The starting design is a nanobody against a DUF721 domain-containing protein from a Thermotogota bacterium, and it sits mainly along a helical stretch of that target.

Target sequence: MRSLLTIGEVFRELARRDRFYEKLLVMSIGKKWEEIVGKPVAERSWIDDFSNGVLYVVTDDPVWHEELTFMSRHIIDRVNRMLGETLVNKIVIRRVKRWKNTTPRV

Starting design: QVQLQESGGGLVQPGGSLRLSCAASGSISRFSILGWYRQAPGKQRELVAAILKLGVANYADSVKGRFTISRDNAKNTVYLQMNSLKPEDTAVYYCTANRLRRGIEYWGQGTQVTVSS

This is the structural model for those sequences.
Amino acid sequence: MRSLLTIGEVFRELARRDRFYEKLLVMSIGKKWEEIVGKPVAERSWIDDFSNGVLYVVTDDPVWHEELTFMSRHIIDRVNRMLGETLVNKIVIRRVKRWKNTTPRV
Amino acid sequence: QVQLQESGGGLVQPGGSLRLSCAASGSISRFSILGWYRQAPGKQRELVAAILKLGVANYADSVKGRFTISRDNAKNTVYLQMNSLKPEDTAVYYCTANRLRRGIEYWGQGTQVTVSS
């Protein structure tokens, strides 16, 4: 049960809903990740998060970390074109350690 | 100006199915979010389902697994397939459209769905 909302609370509620749908839309690009970066890169990397215009990508391989960095402009352009809106402004690439050959995949 | 018109509502028995359609008078491709809301008597209007451009859908918990939203851009039409209907699904269903970071820009007139024995 919800109490009476102030005008400020209504505005914050609307902004939260907008951020939710933006994140949902951008994260759906994960289904197209291989198309964007190619199969070898996609097998060792994945989209981890999106917030405040920043797309967070993770890889377990330092070679693919450098390749993803080099591809950053391409990735941004392809993602925004697929979305029909300029939502991604920056990519941050993080490296995770390889443990017992268990690696998450997109 | 875009007009949204719902159809496919009616009376159905519990456990039955209905497919709602929402025809738009113009292109729906410019909208980031297409959706269905419902309002039962004496209750607040609530989100049922939304579909975004790449086919990503969001559902109210009460309808997950039973309802499916879809879109046909060539026909400028949004659908809501409703299966395993329950009396609690009885409401007026409204089609909606909006661009990202906008409040709901367009509402349909609504179509009545009644689930009763």

Numbering runs sequentially along each chain, not by an antibody scheme. All structures and binding verdicts here come from computation, not experiment.

Binder residues I33 (CDR1) and A50, L52 and N58 (CDR2) gather around target Y21, while binder L54 and V56 lie farther along the helix. In CDR3, L100 rests against target E22, E85 and L87, and R101 pairs with target E22.

Trial 1, R101Y, comes out ahead of the starting design in the prediction. The arginine's salt bridge to target E22 gives way to a tyrosine that hydrogen bonds to E22, lies against target D18, R19 and E22, and bonds to D18 through its backbone. A broad ring with a polar tip seems to suit this patch better than a lone charge pair. This variant becomes the current lead.

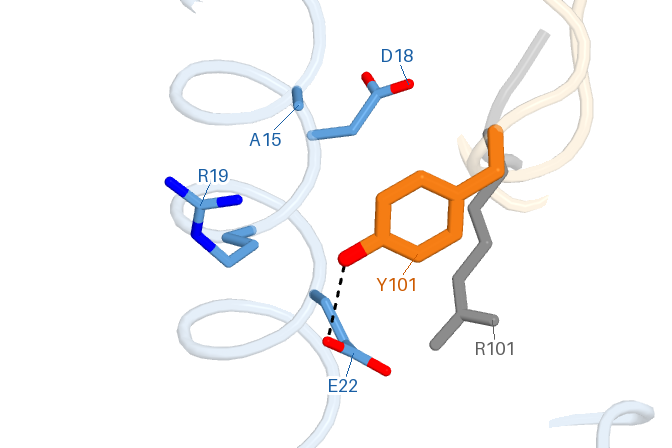
R101Y near target D18, R19 and E22, with the old side chain gray, the new one orange and target residues blue. These views use one predicted model apiece and draw its polar contacts as dashes; the text goes by what most predictions agree on, which may be fewer bonds.

Trial 2, L54D in CDR2, is computed to be favorable. The leucine leans on target S28 and I29, whereas aspartate hydrogen bonds to S28 and, through its backbone, to target K31. The pose shifts, bringing binder L47 against target F20 and Y21 and parting binder K53 from target L83. The gain may reflect both the polar contacts and the new seating. D54 is carried forward.

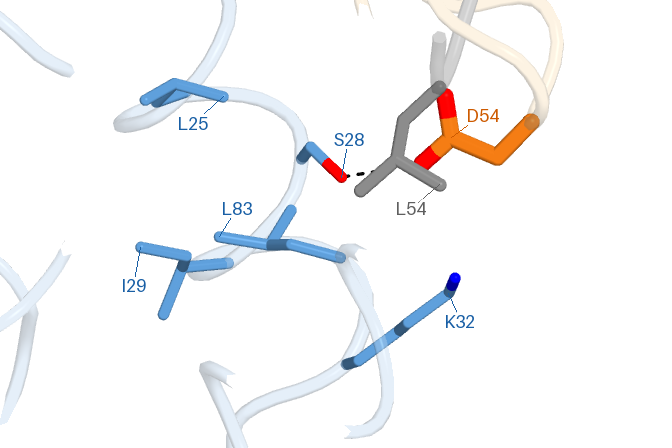
L54D with target L25, S28, I29 and K32.

Trial 3, N58I, is expected to hurt badly. In the current lead, this CDR2 asparagine hydrogen bonds to the backbone of target F20 and touches F20 and L24. The variant cannot be placed reliably, plausibly because isoleucine's branched hydrocarbon chain cannot make that bond.

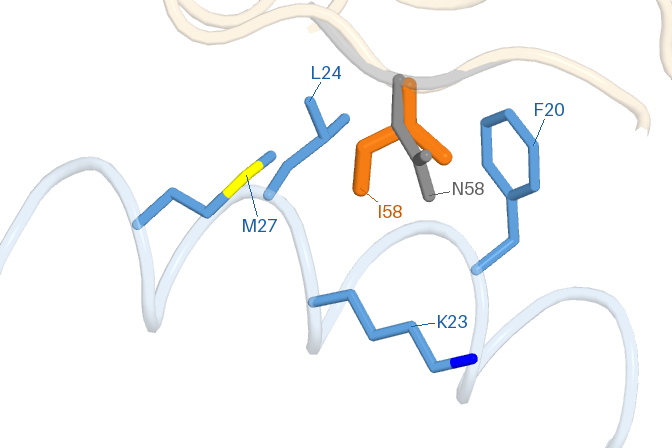
N58I laid onto the earlier pose, with target F20, K23, L24 and M27.

Trial 4, K53V + V56Y + N98W, falls far behind in the prediction. Neither residue at binder position 53 holds a steady contact. At 56, valine touches target M27 and S28, while tyrosine spans L24, S28 and K31. At 98 in CDR3, tryptophan adds target R17 to the existing Y21 contact. New salt bridges form elsewhere, but binder N58 loses its bond to target F20. The larger rings may disturb the fit, though no single replacement can be blamed.

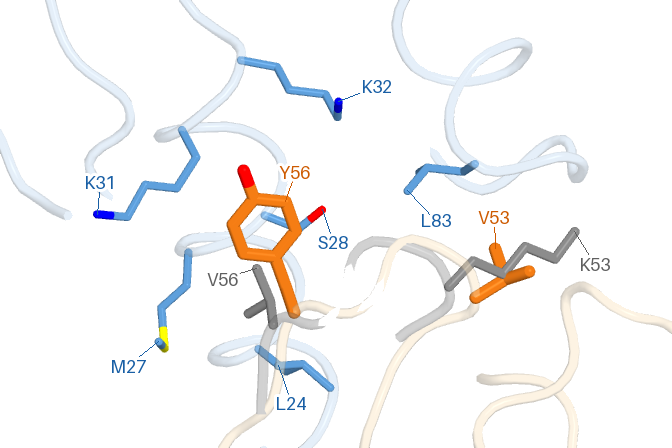
V56Y and K53V with target L24, M27, S28, K31 and L83.

Trial 5, A50Q, is computed to be strongly unfavorable. The CDR2 alanine sits against target F20 and Y21, and glutamine leaves the binding pose uncertain. There is probably little room for a long polar side chain beside these rings.

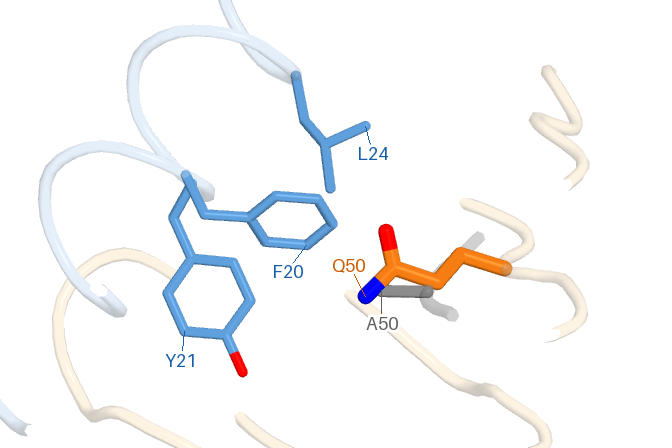
A50Q with target F20, Y21 and L24.

For trial 6, R99N, the prediction drops far behind the current lead. This CDR3 arginine touches target E85, and no dependable pose emerges with asparagine. A shorter, neutral side chain presumably lacks the reach and charge to engage that acidic loop residue.

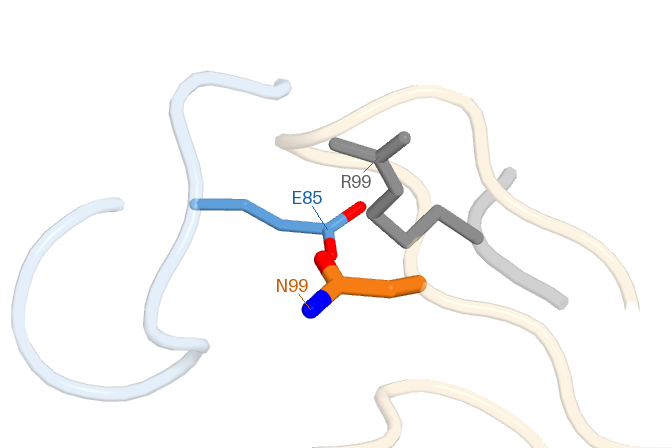
R99N laid onto the earlier pose, with target E85.

Trial 7, A50Y + N98M + L100N, is expected to hurt severely. All three original residues touch target Y21, with A50 also meeting target F20 and L100 meeting target L87. The variant has no trustworthy placement. Crowding at 50 or lost hydrophobic contact at 100 could contribute, but the effects cannot be separated.

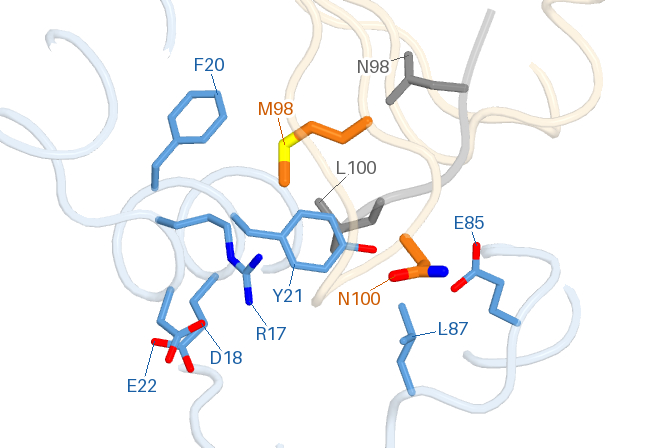
L100N and N98M with target R17, D18, Y21, E22 and L87.

Trial 8, I33V in CDR1, comes out behind in the prediction. Valine still reaches target Y21, but binder L47, A50 and N98 all lose touch with that ring. Isoleucine's extra carbon may help seat Y21 among its neighbors.

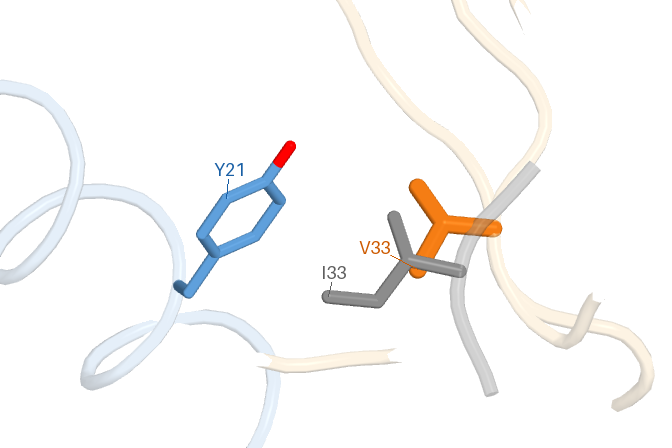
I33V with target Y21.

Trial 9, Y101W, is computed to be highly unfavorable. In the current lead, the tyrosine touches target D18, E22 and F50 and hydrogen bonds to E22 and the backbone of target N52. Tryptophan contacts target D18, Y21, E22, L25 and L87 but makes neither bond, and binder L47, A50 and N98 separate from Y21. Extra ring surface apparently cannot substitute for a well-placed hydroxyl.

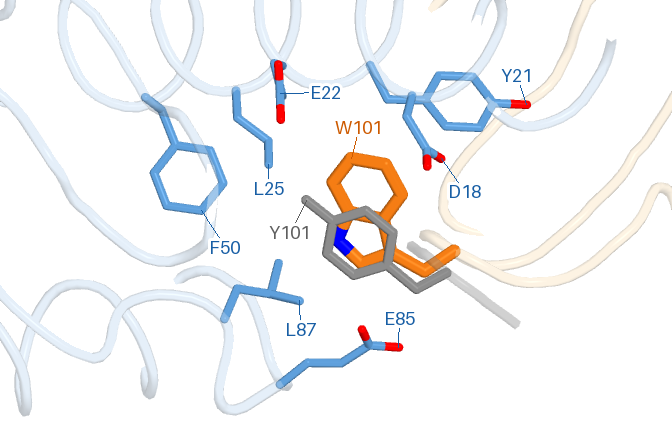
Y101W with target D18, Y21, E22, L25, F50 and L87.

Trial 10, Y59L + G103W + I104Y, is expected to help. Binder position 59 in CDR2 only grazes target F20 with either residue, and 104 in CDR3 stays marginal near target R17. At 103, a glycine that brushes R17 becomes a tryptophan resting on target L14. Binder R99 also gains a salt bridge to target E85. This trial alone cannot divide the credit, and all three replacements enter the current lead.

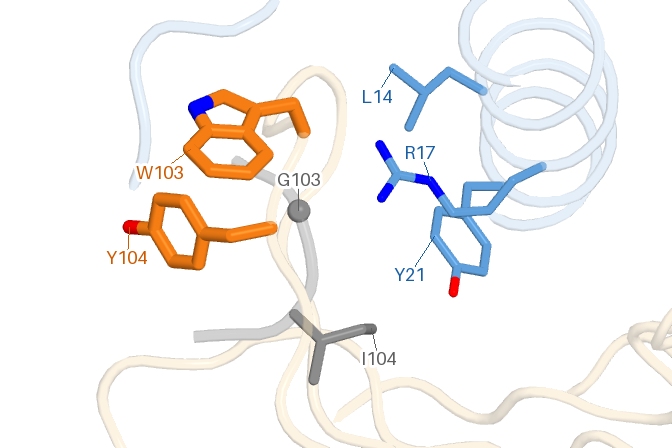
G103W and I104Y with target L14, R17 and Y21.

Trial 11, L52S, is computed to be unfavorable. The CDR2 leucine covers target L24 and L25, while serine reaches only L24, and binder L100 also loses L25. A small polar residue likely leaves this hydrophobic face of the helix underfilled.

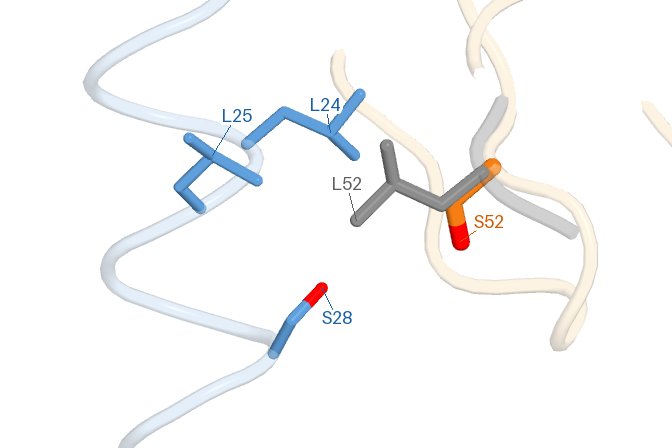
L52S with target L24, L25 and S28.

Trial 12, the reversion L59Y, lands far behind in the prediction. Both residues only skim target F20, so direct contacts do not explain the result. The pose shifts, with binder A50 and N98 leaving target Y21 and binder Y37 hydrogen bonding to it. Leucine thus seems to matter indirectly in this background.

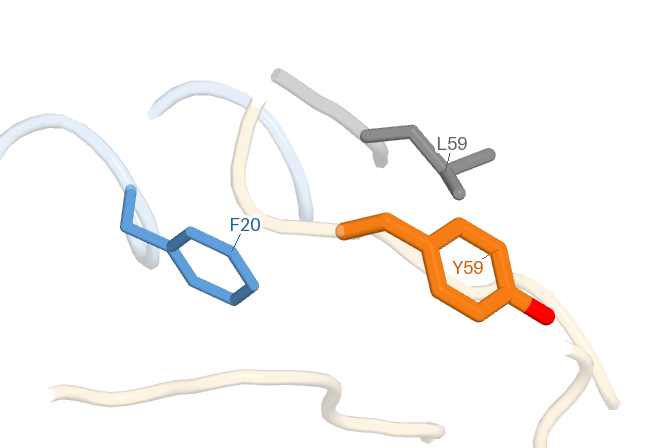
L59Y with target F20.

Trial 13, Y101Q, is expected to hurt greatly. The tyrosine by now hydrogen bonds to target E22 and the backbones of target N52 and G53, while touching D18 and F50. In a shifted pose, glutamine instead contacts target L87 and makes a backbone hydrogen bond to target E85. Together with the arginine and tryptophan results, this suggests that the site needs both ring and hydroxyl.

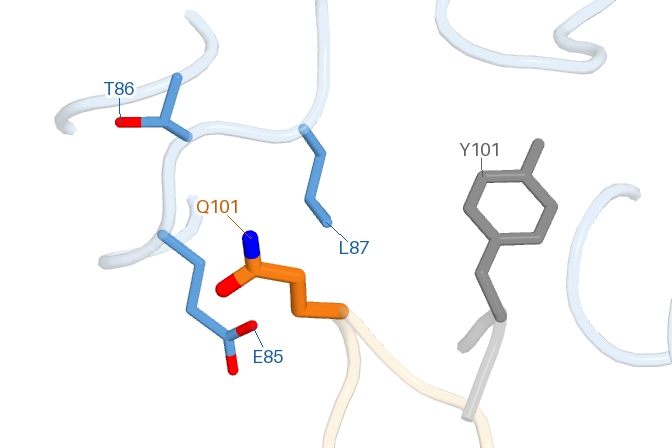
Y101Q with target E85, T86 and L87, the old binder laid onto the new pose.

Trial 14, N98T, comes out about level in the prediction. Threonine still touches target Y21 but gives up asparagine's hydrogen bond to it and the contact with target R17. Those interactions appear dispensable. The current lead keeps N98.

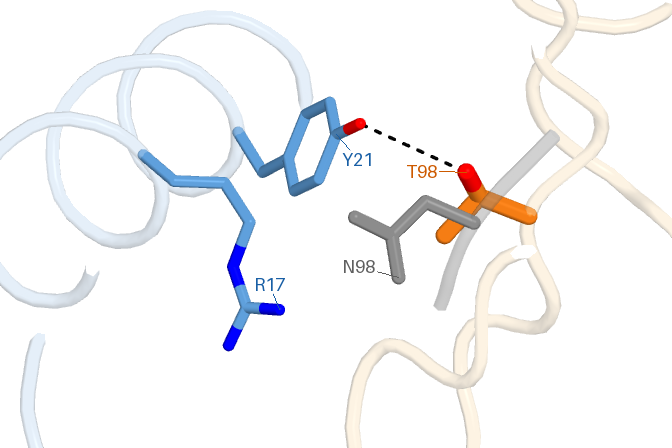
N98T with target R17 and Y21.

Trial 15, the reversion W103G, is computed to be unfavorable. Tryptophan lies against target L14, whereas glycine has no stable contact. This supports a contribution from W103, perhaps through covering that leucine.

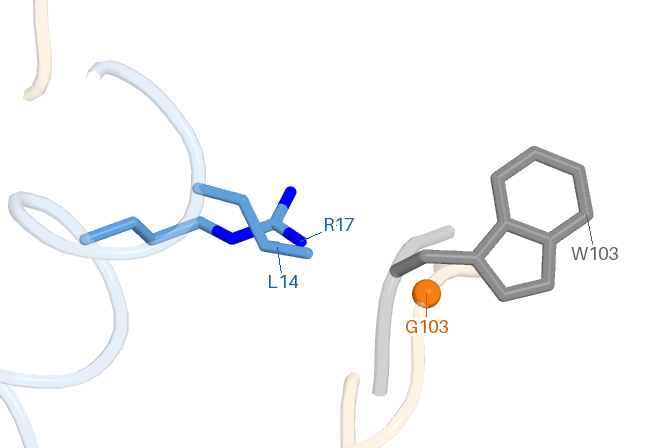
W103G with target L14 and R17.

Trial 16, R102K in CDR3, comes out ahead in the prediction. Both residues hydrogen bond to target R17 through their backbone, so the contacts offer no explanation. K102 is carried forward.

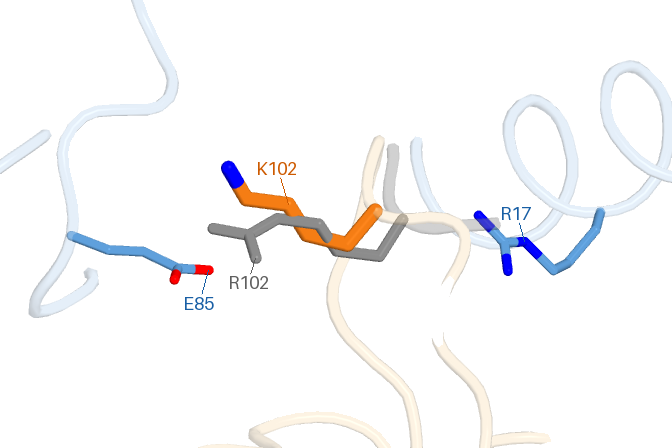
R102K with target R17 and E85.

The best design overall is that of trial 16, which carries L54D + Y59L + R101Y + R102K + G103W + I104Y. It is far ahead of the start in the prediction, with a confidently modelled interface.

Final design: QVQLQESGGGLVQPGGSLRLSCAASGSISRFSILGWYRQAPGKQRELVAAILKDGVANLADSVKGRFTISRDNAKNTVYLQMNSLKPEDTAVYYCTANRLYKWYEYWGQGTQVTVSS

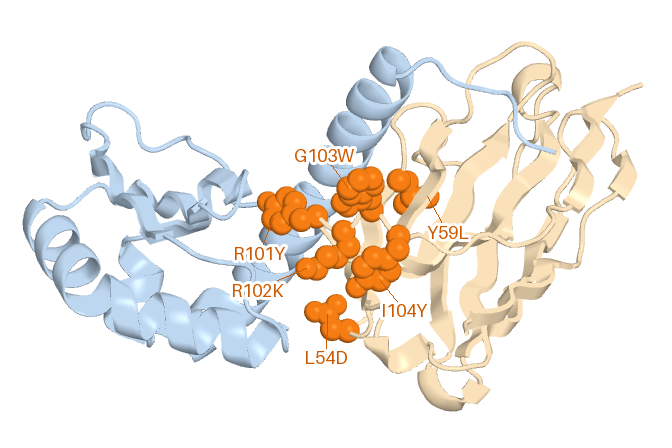
The final complex, with the target pale blue, the binder pale orange and side chains that differ from the start as orange spheres.

The predictions favor a binder that encloses target F20 and Y21 with aliphatic side chains: I33, L47, a small A50 and L100. They favor leucine at 52 against target L24, and asparagine at 58 to bond to the target backbone. Around this core, the preferred residues are aspartate at 54 for target S28, arginine at 99 for target E85, and above all tyrosine at 101, linking target E22 to the N52–G53 loop.

L59, K102 and W103 are also favored, although the first two lack a direct explanation and the final model does not retain W103's contact with target L14. Y104 is untested alone, and position 98 tolerates threonine. The changes to avoid, by these predictions, are shrinking 33 or 52, enlarging 50, restoring tyrosine at 59, and giving up the polar interactions of 58, 99 or 101.